Reading a nanobody interface on a rhodanese-related sulfurtransferase

A tryptophan near the end of a helix is the most distinctive residue of this site on the target, a rhodanese-related sulfurtransferase from Pseudomonadota. The site also takes in a loop carrying phenylalanine and proline, stretches of strand, and charged side chains of both signs. The binder is a nanobody, with variable loops (CDRs) set on a framework. Structures and outcomes alike are computed rather than measured, with each change in binding reflecting how a prediction rates that variant's interface.

The target sequence: MDSISRLCAWFERKSVGQWHEDRGIKIDTIDNPGWSMKADLAGTGLQDKEFPEIRVERSQHDWFVARRNDQAFEAFGGPMNLNKMIECFLAWTE

The starting nanobody: EVQLVESGGGLVQPGGSLTLSCAASGFTFSEYIMAWYRQAPGKKRELVAGILTNGQTLYMDSVKGRFTISRDNAKNSVYLQMNSLRAEDTAVYYCATLDLRNVFGITRPEAADLWGQGTLVTVSS

Residues are numbered sequentially along each chain, not by an antibody scheme. At the start, the nanobody's framework residues Met60, Asp61 and Ser62 gather around target Glu50, and Leu58 of CDR2 rests on target Pro52. CDR3 supplies the other contacts, through Val103, Phe104, Thr107 and Arg108. Every swap is made in the nanobody, and each variant is built from and compared with the working design, the best so far.

Phe104Tyr, in CDR3, is predicted to boost binding. The phenylalanine lies against target Phe64, Lys84 and Cys88, between a strand and a helix. Tyrosine keeps those contacts and adds a hydrogen bond to target Arg58. The likely benefit is a hydroxyl that reaches a polar neighbour without disturbing the ring's fit. Tyr104 enters the working design.

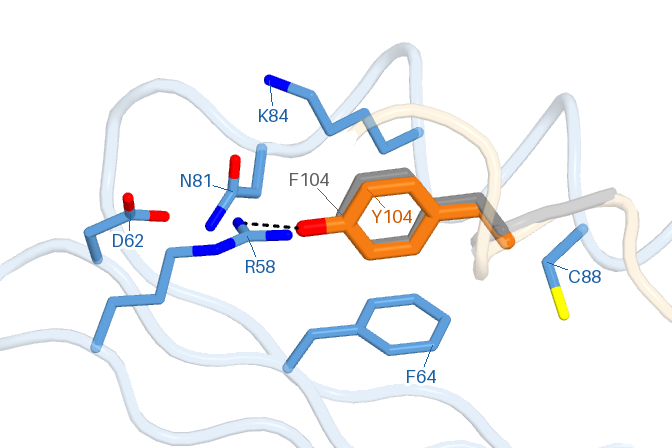
Phe104Tyr, with the old side chain gray, the new one orange and target residues, including Arg58, Phe64, Lys84 and Cys88, blue. Each close-up shows one of several predicted models, with close polar atoms joined by dashes; some don't hold up in repeat predictions, and the text doesn't count them.

Thr107Leu, also in CDR3, comes out far behind in the prediction. Threonine nestles against target Phe51, Pro52 and Trp92, and in the working design it hydrogen bonds to the backbone of that tryptophan. With leucine, the nanobody cannot be placed reliably. Hydrophobic surroundings might seem to invite leucine, but it is larger, branches differently and has no hydroxyl.

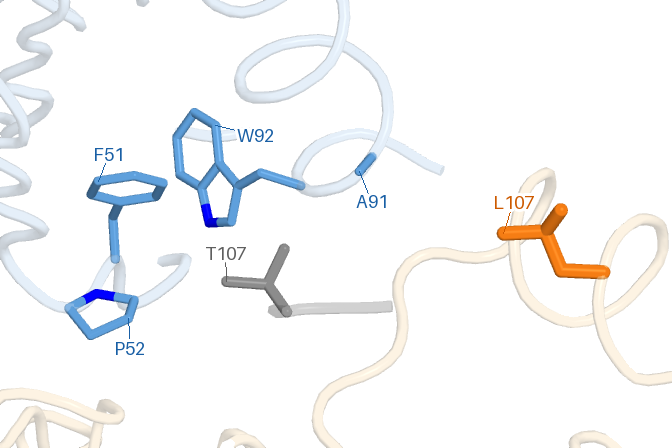
Thr107Leu laid onto the earlier design's pose, beside target Phe51, Pro52, Ala91 and Trp92.

Tyr104Thr together with Thr107Gly is predicted to diminish binding greatly. The first swap removes the ring that meets target Phe64, and the second removes the side chain that meets target Trp92. No convincing complex emerges, and this variant cannot divide the loss between them.

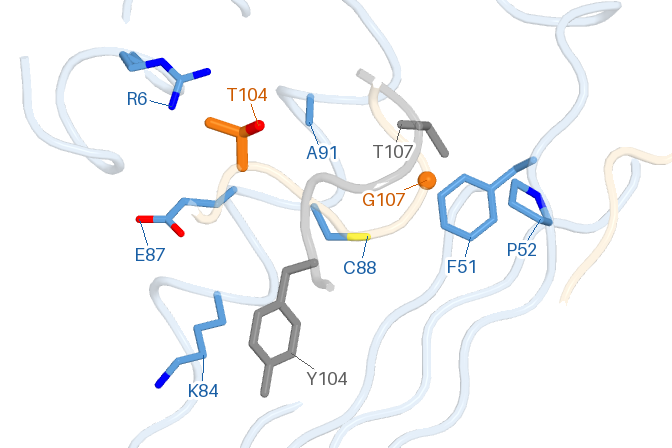
Tyr104Thr and Thr107Gly overlaid on the earlier pose, near target Phe51, Pro52, Lys84 and Cys88.

Arg101Glu, a charge reversal in CDR3, comes out ahead in the prediction. The arginine has no steady partner, whereas glutamate forms a salt bridge with target Arg58. Elsewhere, binder Leu100 settles against that same target arginine, and binder Gln56 loses a hydrogen bond to the backbone of target Arg55. An acid plausibly suits this basic part of the target better than another positive charge does. Glu101 is carried forward with Tyr104.

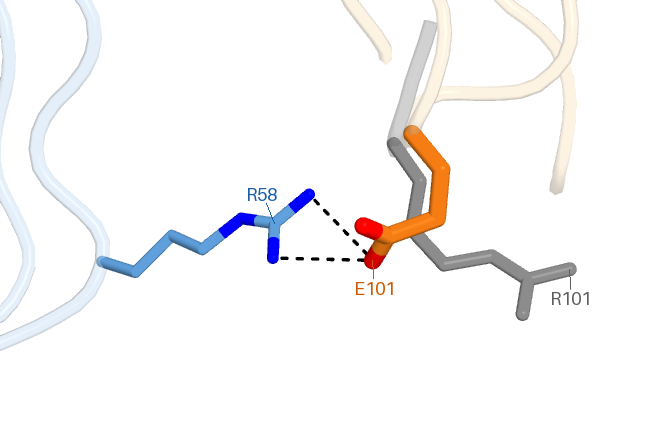
Arg101Glu beside target Arg58.

With Tyr104Leu, predicted binding falls sharply. In the current working design, the tyrosine leans on target Phe64 and Lys84 and no longer shows its earlier hydrogen bond. Leucine touches both and also reaches target Ile54 and Cys88, while binder Leu100 leaves target Arg58 and binder Gln56 regains its hydrogen bond. Touching more residues need not mean fitting better: a flat aromatic ring probably fills this spot in a way that leucine cannot.

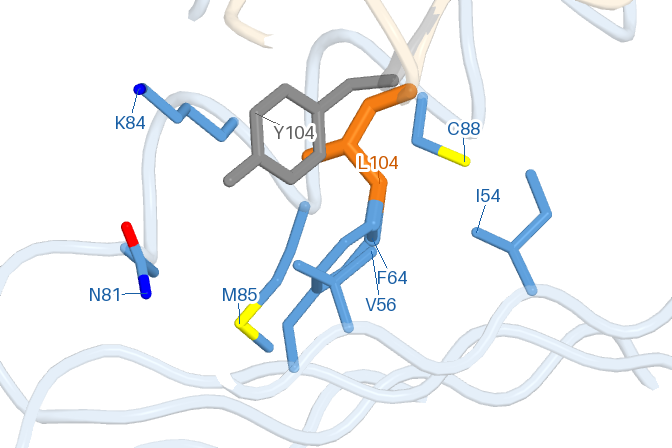
Tyr104Leu among target residues including Ile54, Phe64, Lys84 and Cys88.

Val103Arg puts the variant far behind in the prediction. This CDR3 valine makes a compact hydrophobic contact with Val56 on a target strand, and arginine leaves the complex without a dependable arrangement. Its length may be hard to accommodate, as may its charge near a strand that already carries target Arg55 and Arg58.

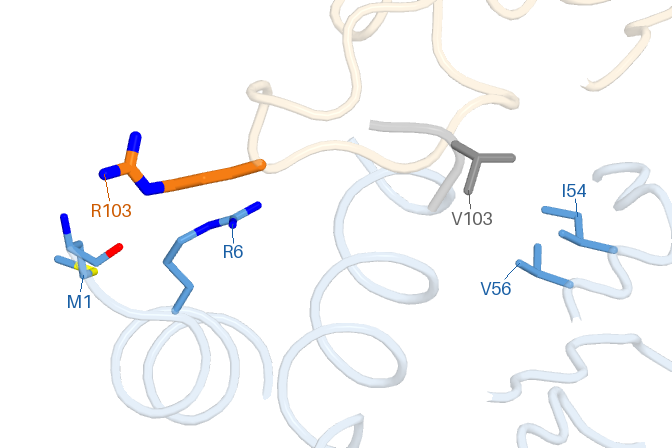
Val103Arg superimposed on the earlier pose, with target Met1, Arg6, Ile54 and Val56.

Ile106Tyr, in CDR3, is predicted to diminish binding severely. Isoleucine only grazes target Ile54, yet the tyrosine variant has no trustworthy pose. So faint a contact does not explain the loss, though the ring might crowd the interface or alter the loop's shape.

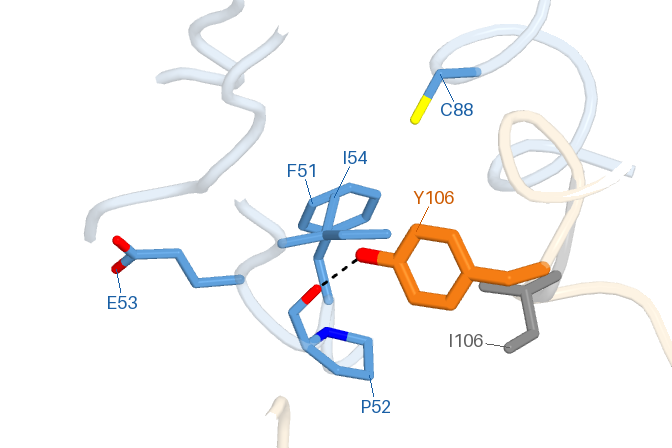
Ile106Tyr near target Phe51, Pro52, Glu53, Ile54 and Cys88.

In CDR2, Leu58Lys comes out far behind in the prediction. Leucine covers target Pro52 and Ile54, whereas lysine finds no lasting contact and the nanobody docks differently. A charged side chain appears to be a poor match for this nonpolar patch.

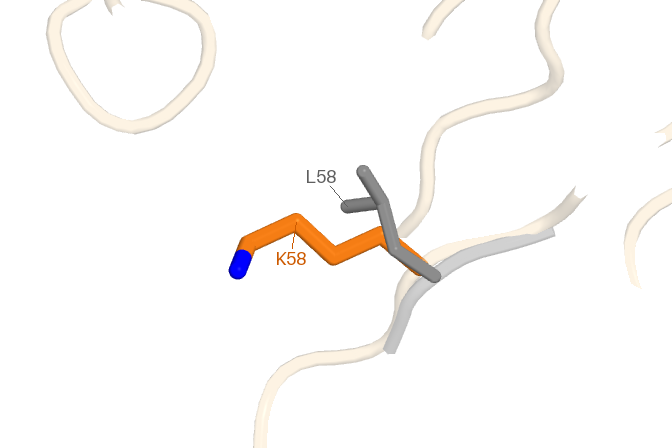
Leu58Lys with the old binder laid onto the new pose, where no target residue is close enough to draw.

Combining Tyr104Phe with Thr107Leu brings a large drop in predicted binding. The original residues meet target Phe64 and Trp92 respectively, but the new pose is too uncertain to assign contacts. Leucine at binder position 107 was very costly alone, so it may account for much of this result.

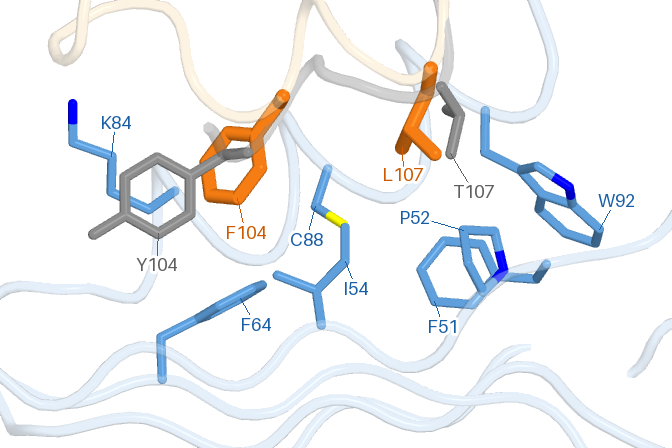
Tyr104Phe and Thr107Leu with target residues including Phe51, Phe64, Lys84 and Trp92.

Thr107Ala is predicted to diminish binding greatly. Alanine lacks the hydroxyl and methyl branches that threonine presents to target Phe51, Pro52 and Trp92, and no reliable complex results. Simply being small is apparently not enough here.

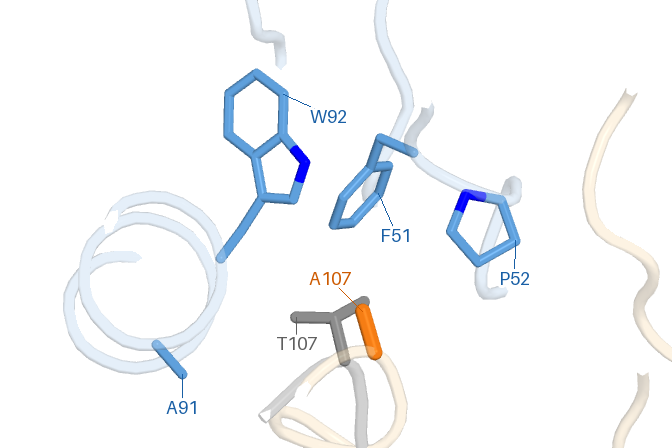
Thr107Ala beside target Phe51, Pro52, Ala91 and Trp92.

Thr107Met lands far behind in the prediction. Methionine still touches target Phe51, Pro52 and Trp92. In addition, binder Gln56 lies against target Arg55 and bonds to its backbone, and binder Glu101 gains a salt bridge to target Lys84. These contacts do not explain the loss; perhaps a long, flexible chain fits less snugly than a short, branched one.

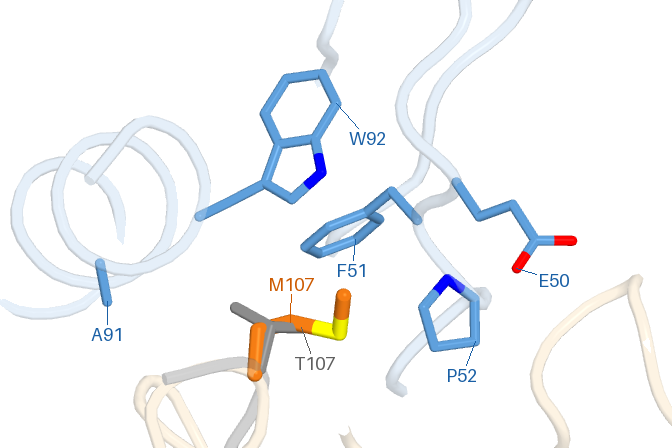
Thr107Met with target Glu50, Phe51, Pro52, Ala91 and Trp92.

For Thr107Ser, the prediction is much weaker binding. Threonine's contacts with target Phe51, Pro52 and Trp92 give way to an uncertain pose. Serine keeps the hydroxyl and lacks only a methyl group, which suggests that the methyl matters, either for packing or for steadying the loop.

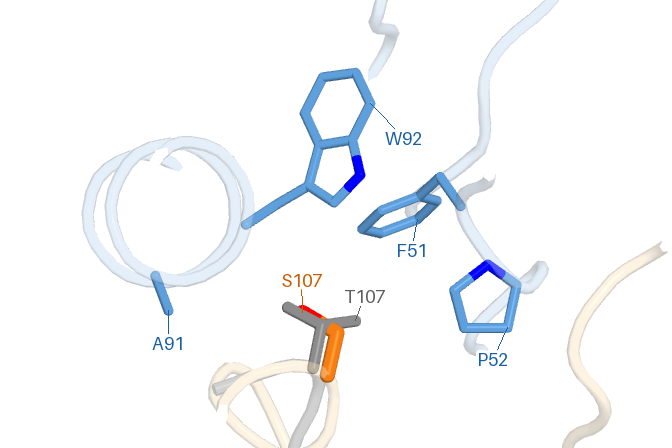
Thr107Ser laid onto the earlier pose, next to target Phe51, Pro52, Ala91 and Trp92.

Thr107Gly trails the working design by a wide margin in the prediction. No side chain remains to meet target Phe51, Pro52 and Trp92, and the nanobody has no clear placement. Glycine may also make CDR3 too flexible.

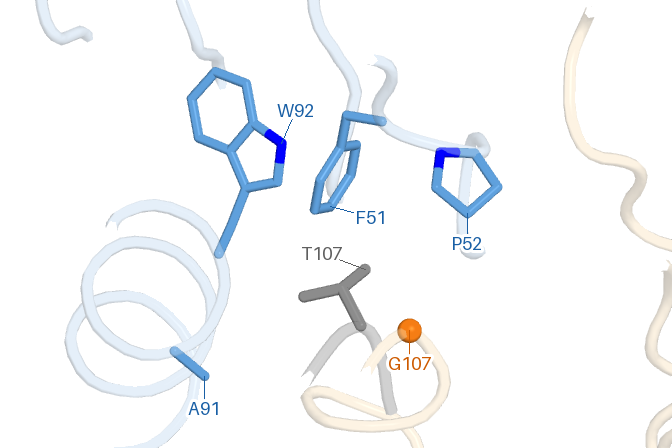
Thr107Gly facing target Phe51, Pro52, Ala91 and Trp92.

Leu58Pro paired with Arg108Lys comes out behind in the prediction. Proline keeps the CDR2 contact with target Pro52 but loses target Ile54. In CDR3, lysine preserves arginine's contact with target Ala91 and its salt bridge to target Glu94, without the close approach to the like charge of target Arg6. Binder Gln56 also comes to rest on target Arg55. Reduced hydrophobic cover is a plausible cause, but neither swap is tested alone.

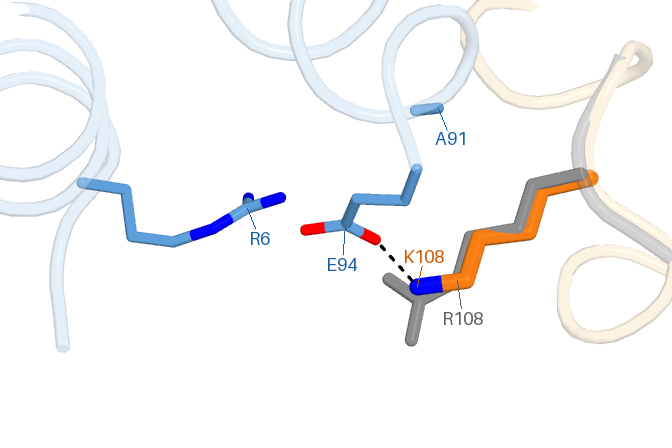
The Arg108Lys swap with target Arg6, Ala91 and Glu94.

Together, Glu101Gln and Tyr104Phe are predicted to diminish binding. Neutral glutamine gives up the salt bridge and merely brushes target Arg58 and Lys84, while phenylalanine sits against target Phe64, Lys84 and Cys88. Binder Leu100 loses its contact with target Arg58, and binder Gln56 recovers its bond to the target backbone. The result fits the earlier gains from the acid and the hydroxyl, without separating their shares.

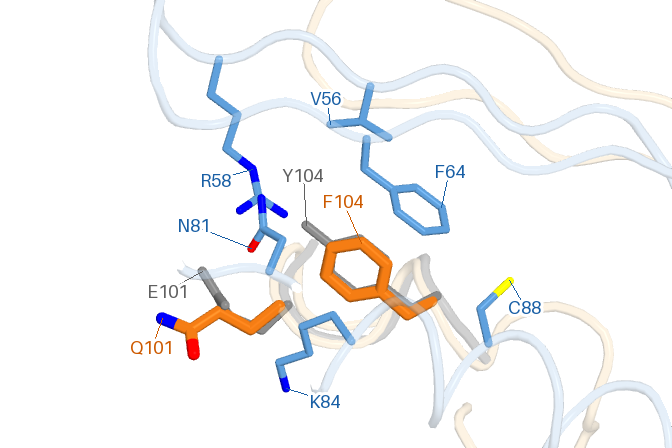
Glu101Gln and Tyr104Phe near target residues including Arg58, Phe64, Lys84 and Cys88.

Thr107Phe comes out far behind in the prediction. Threonine's neighbours include the aromatic target residues Phe51 and Trp92, but offering them another ring yields no credible complex. The space is probably too tight for it.

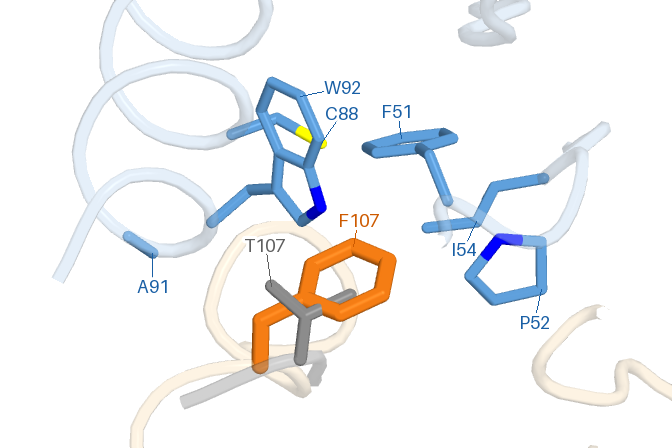
Thr107Phe among target residues including Phe51, Pro52, Ile54 and Trp92.

Ile106Trp with Arg108Asn is predicted to diminish binding steeply. A bulky ring replaces a side chain that just reaches target Ile54, and a neutral amide replaces the salt-bridge partner of target Glu94. The pose is unresolved, and either swap could be responsible, although the first echoes Ile106Tyr.

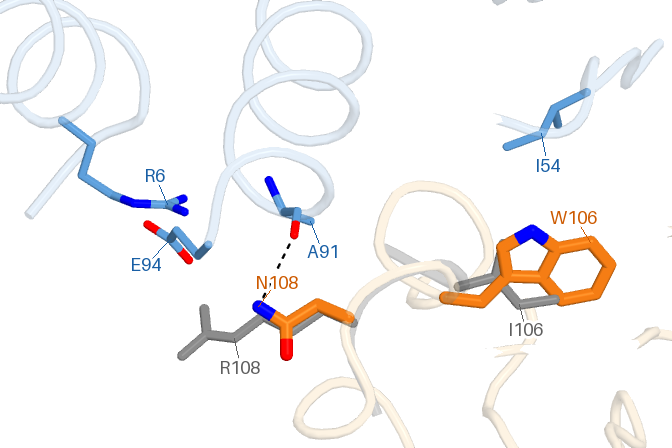
Ile106Trp and Arg108Asn with target Arg6, Ile54, Ala91 and Glu94.

Gln56Gly in CDR2, combined with Gly105Leu in CDR3, is predicted to boost binding greatly. The glutamine only skims target Arg55, and its replacement makes no steady contact. Binder Gly105 scarcely reaches target Ala91, whereas leucine lies against Glu87 on the target helix. Binder Glu101 adds a salt bridge to target Lys84, while binder Leu100 leaves target Arg58. Leucine may help by covering the nonpolar stem of target Glu87, but neither swap can be credited alone. Both are kept.

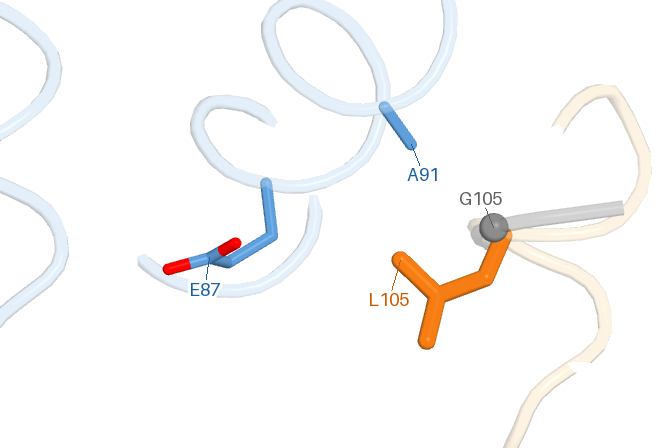
The Gly105Leu swap beside target Glu87 and Ala91.

The best design overall therefore carries Gln56Gly, Arg101Glu, Phe104Tyr and Gly105Leu. It comes out far ahead of the start in the prediction, with a confidently modelled interface.

Its sequence: EVQLVESGGGLVQPGGSLTLSCAASGFTFSEYIMAWYRQAPGKKRELVAGILTNGGTLYMDSVKGRFTISRDNAKNSVYLQMNSLRAEDTAVYYCATLDLENVYLITRPEAADLWGQGTLVTVSS

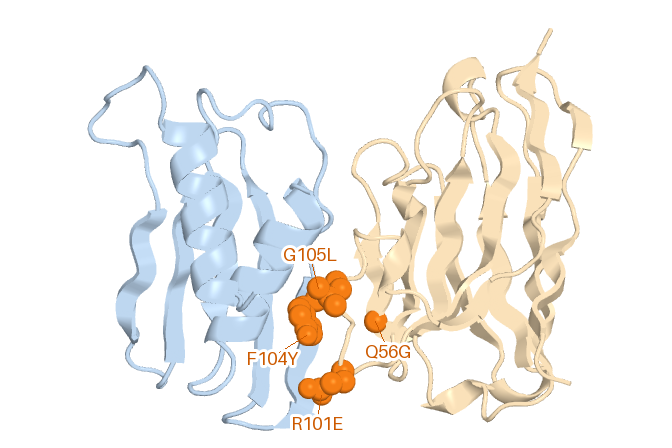
The whole final complex, with the target pale blue, the binder pale orange and side chains that differ from the start as orange spheres.

Against this target, the predictions favor an interface carried mainly by CDR3. They want threonine at binder position 107, against target Phe51, Pro52 and Trp92, where every replacement tried, smaller or larger, falls far behind. They favor an aromatic ring at binder position 104, preferably tyrosine, against target Phe64 and Lys84, and an acid at binder position 101 to pair with target Arg58 and Lys84. Binder Leu105 and Gly56 are favored as a pair.

Around that core, the favored design keeps hydrophobic Val103 on target Val56, Leu58 on target Pro52, a positive side chain at position 108 beside target Glu94, and the framework contacts with target Glu50, which no variant tests. The predictions argue against long, positively charged side chains at binder positions 58 and 103, large rings at 106, loss of the ring at 104, and even a conservative swap at 107.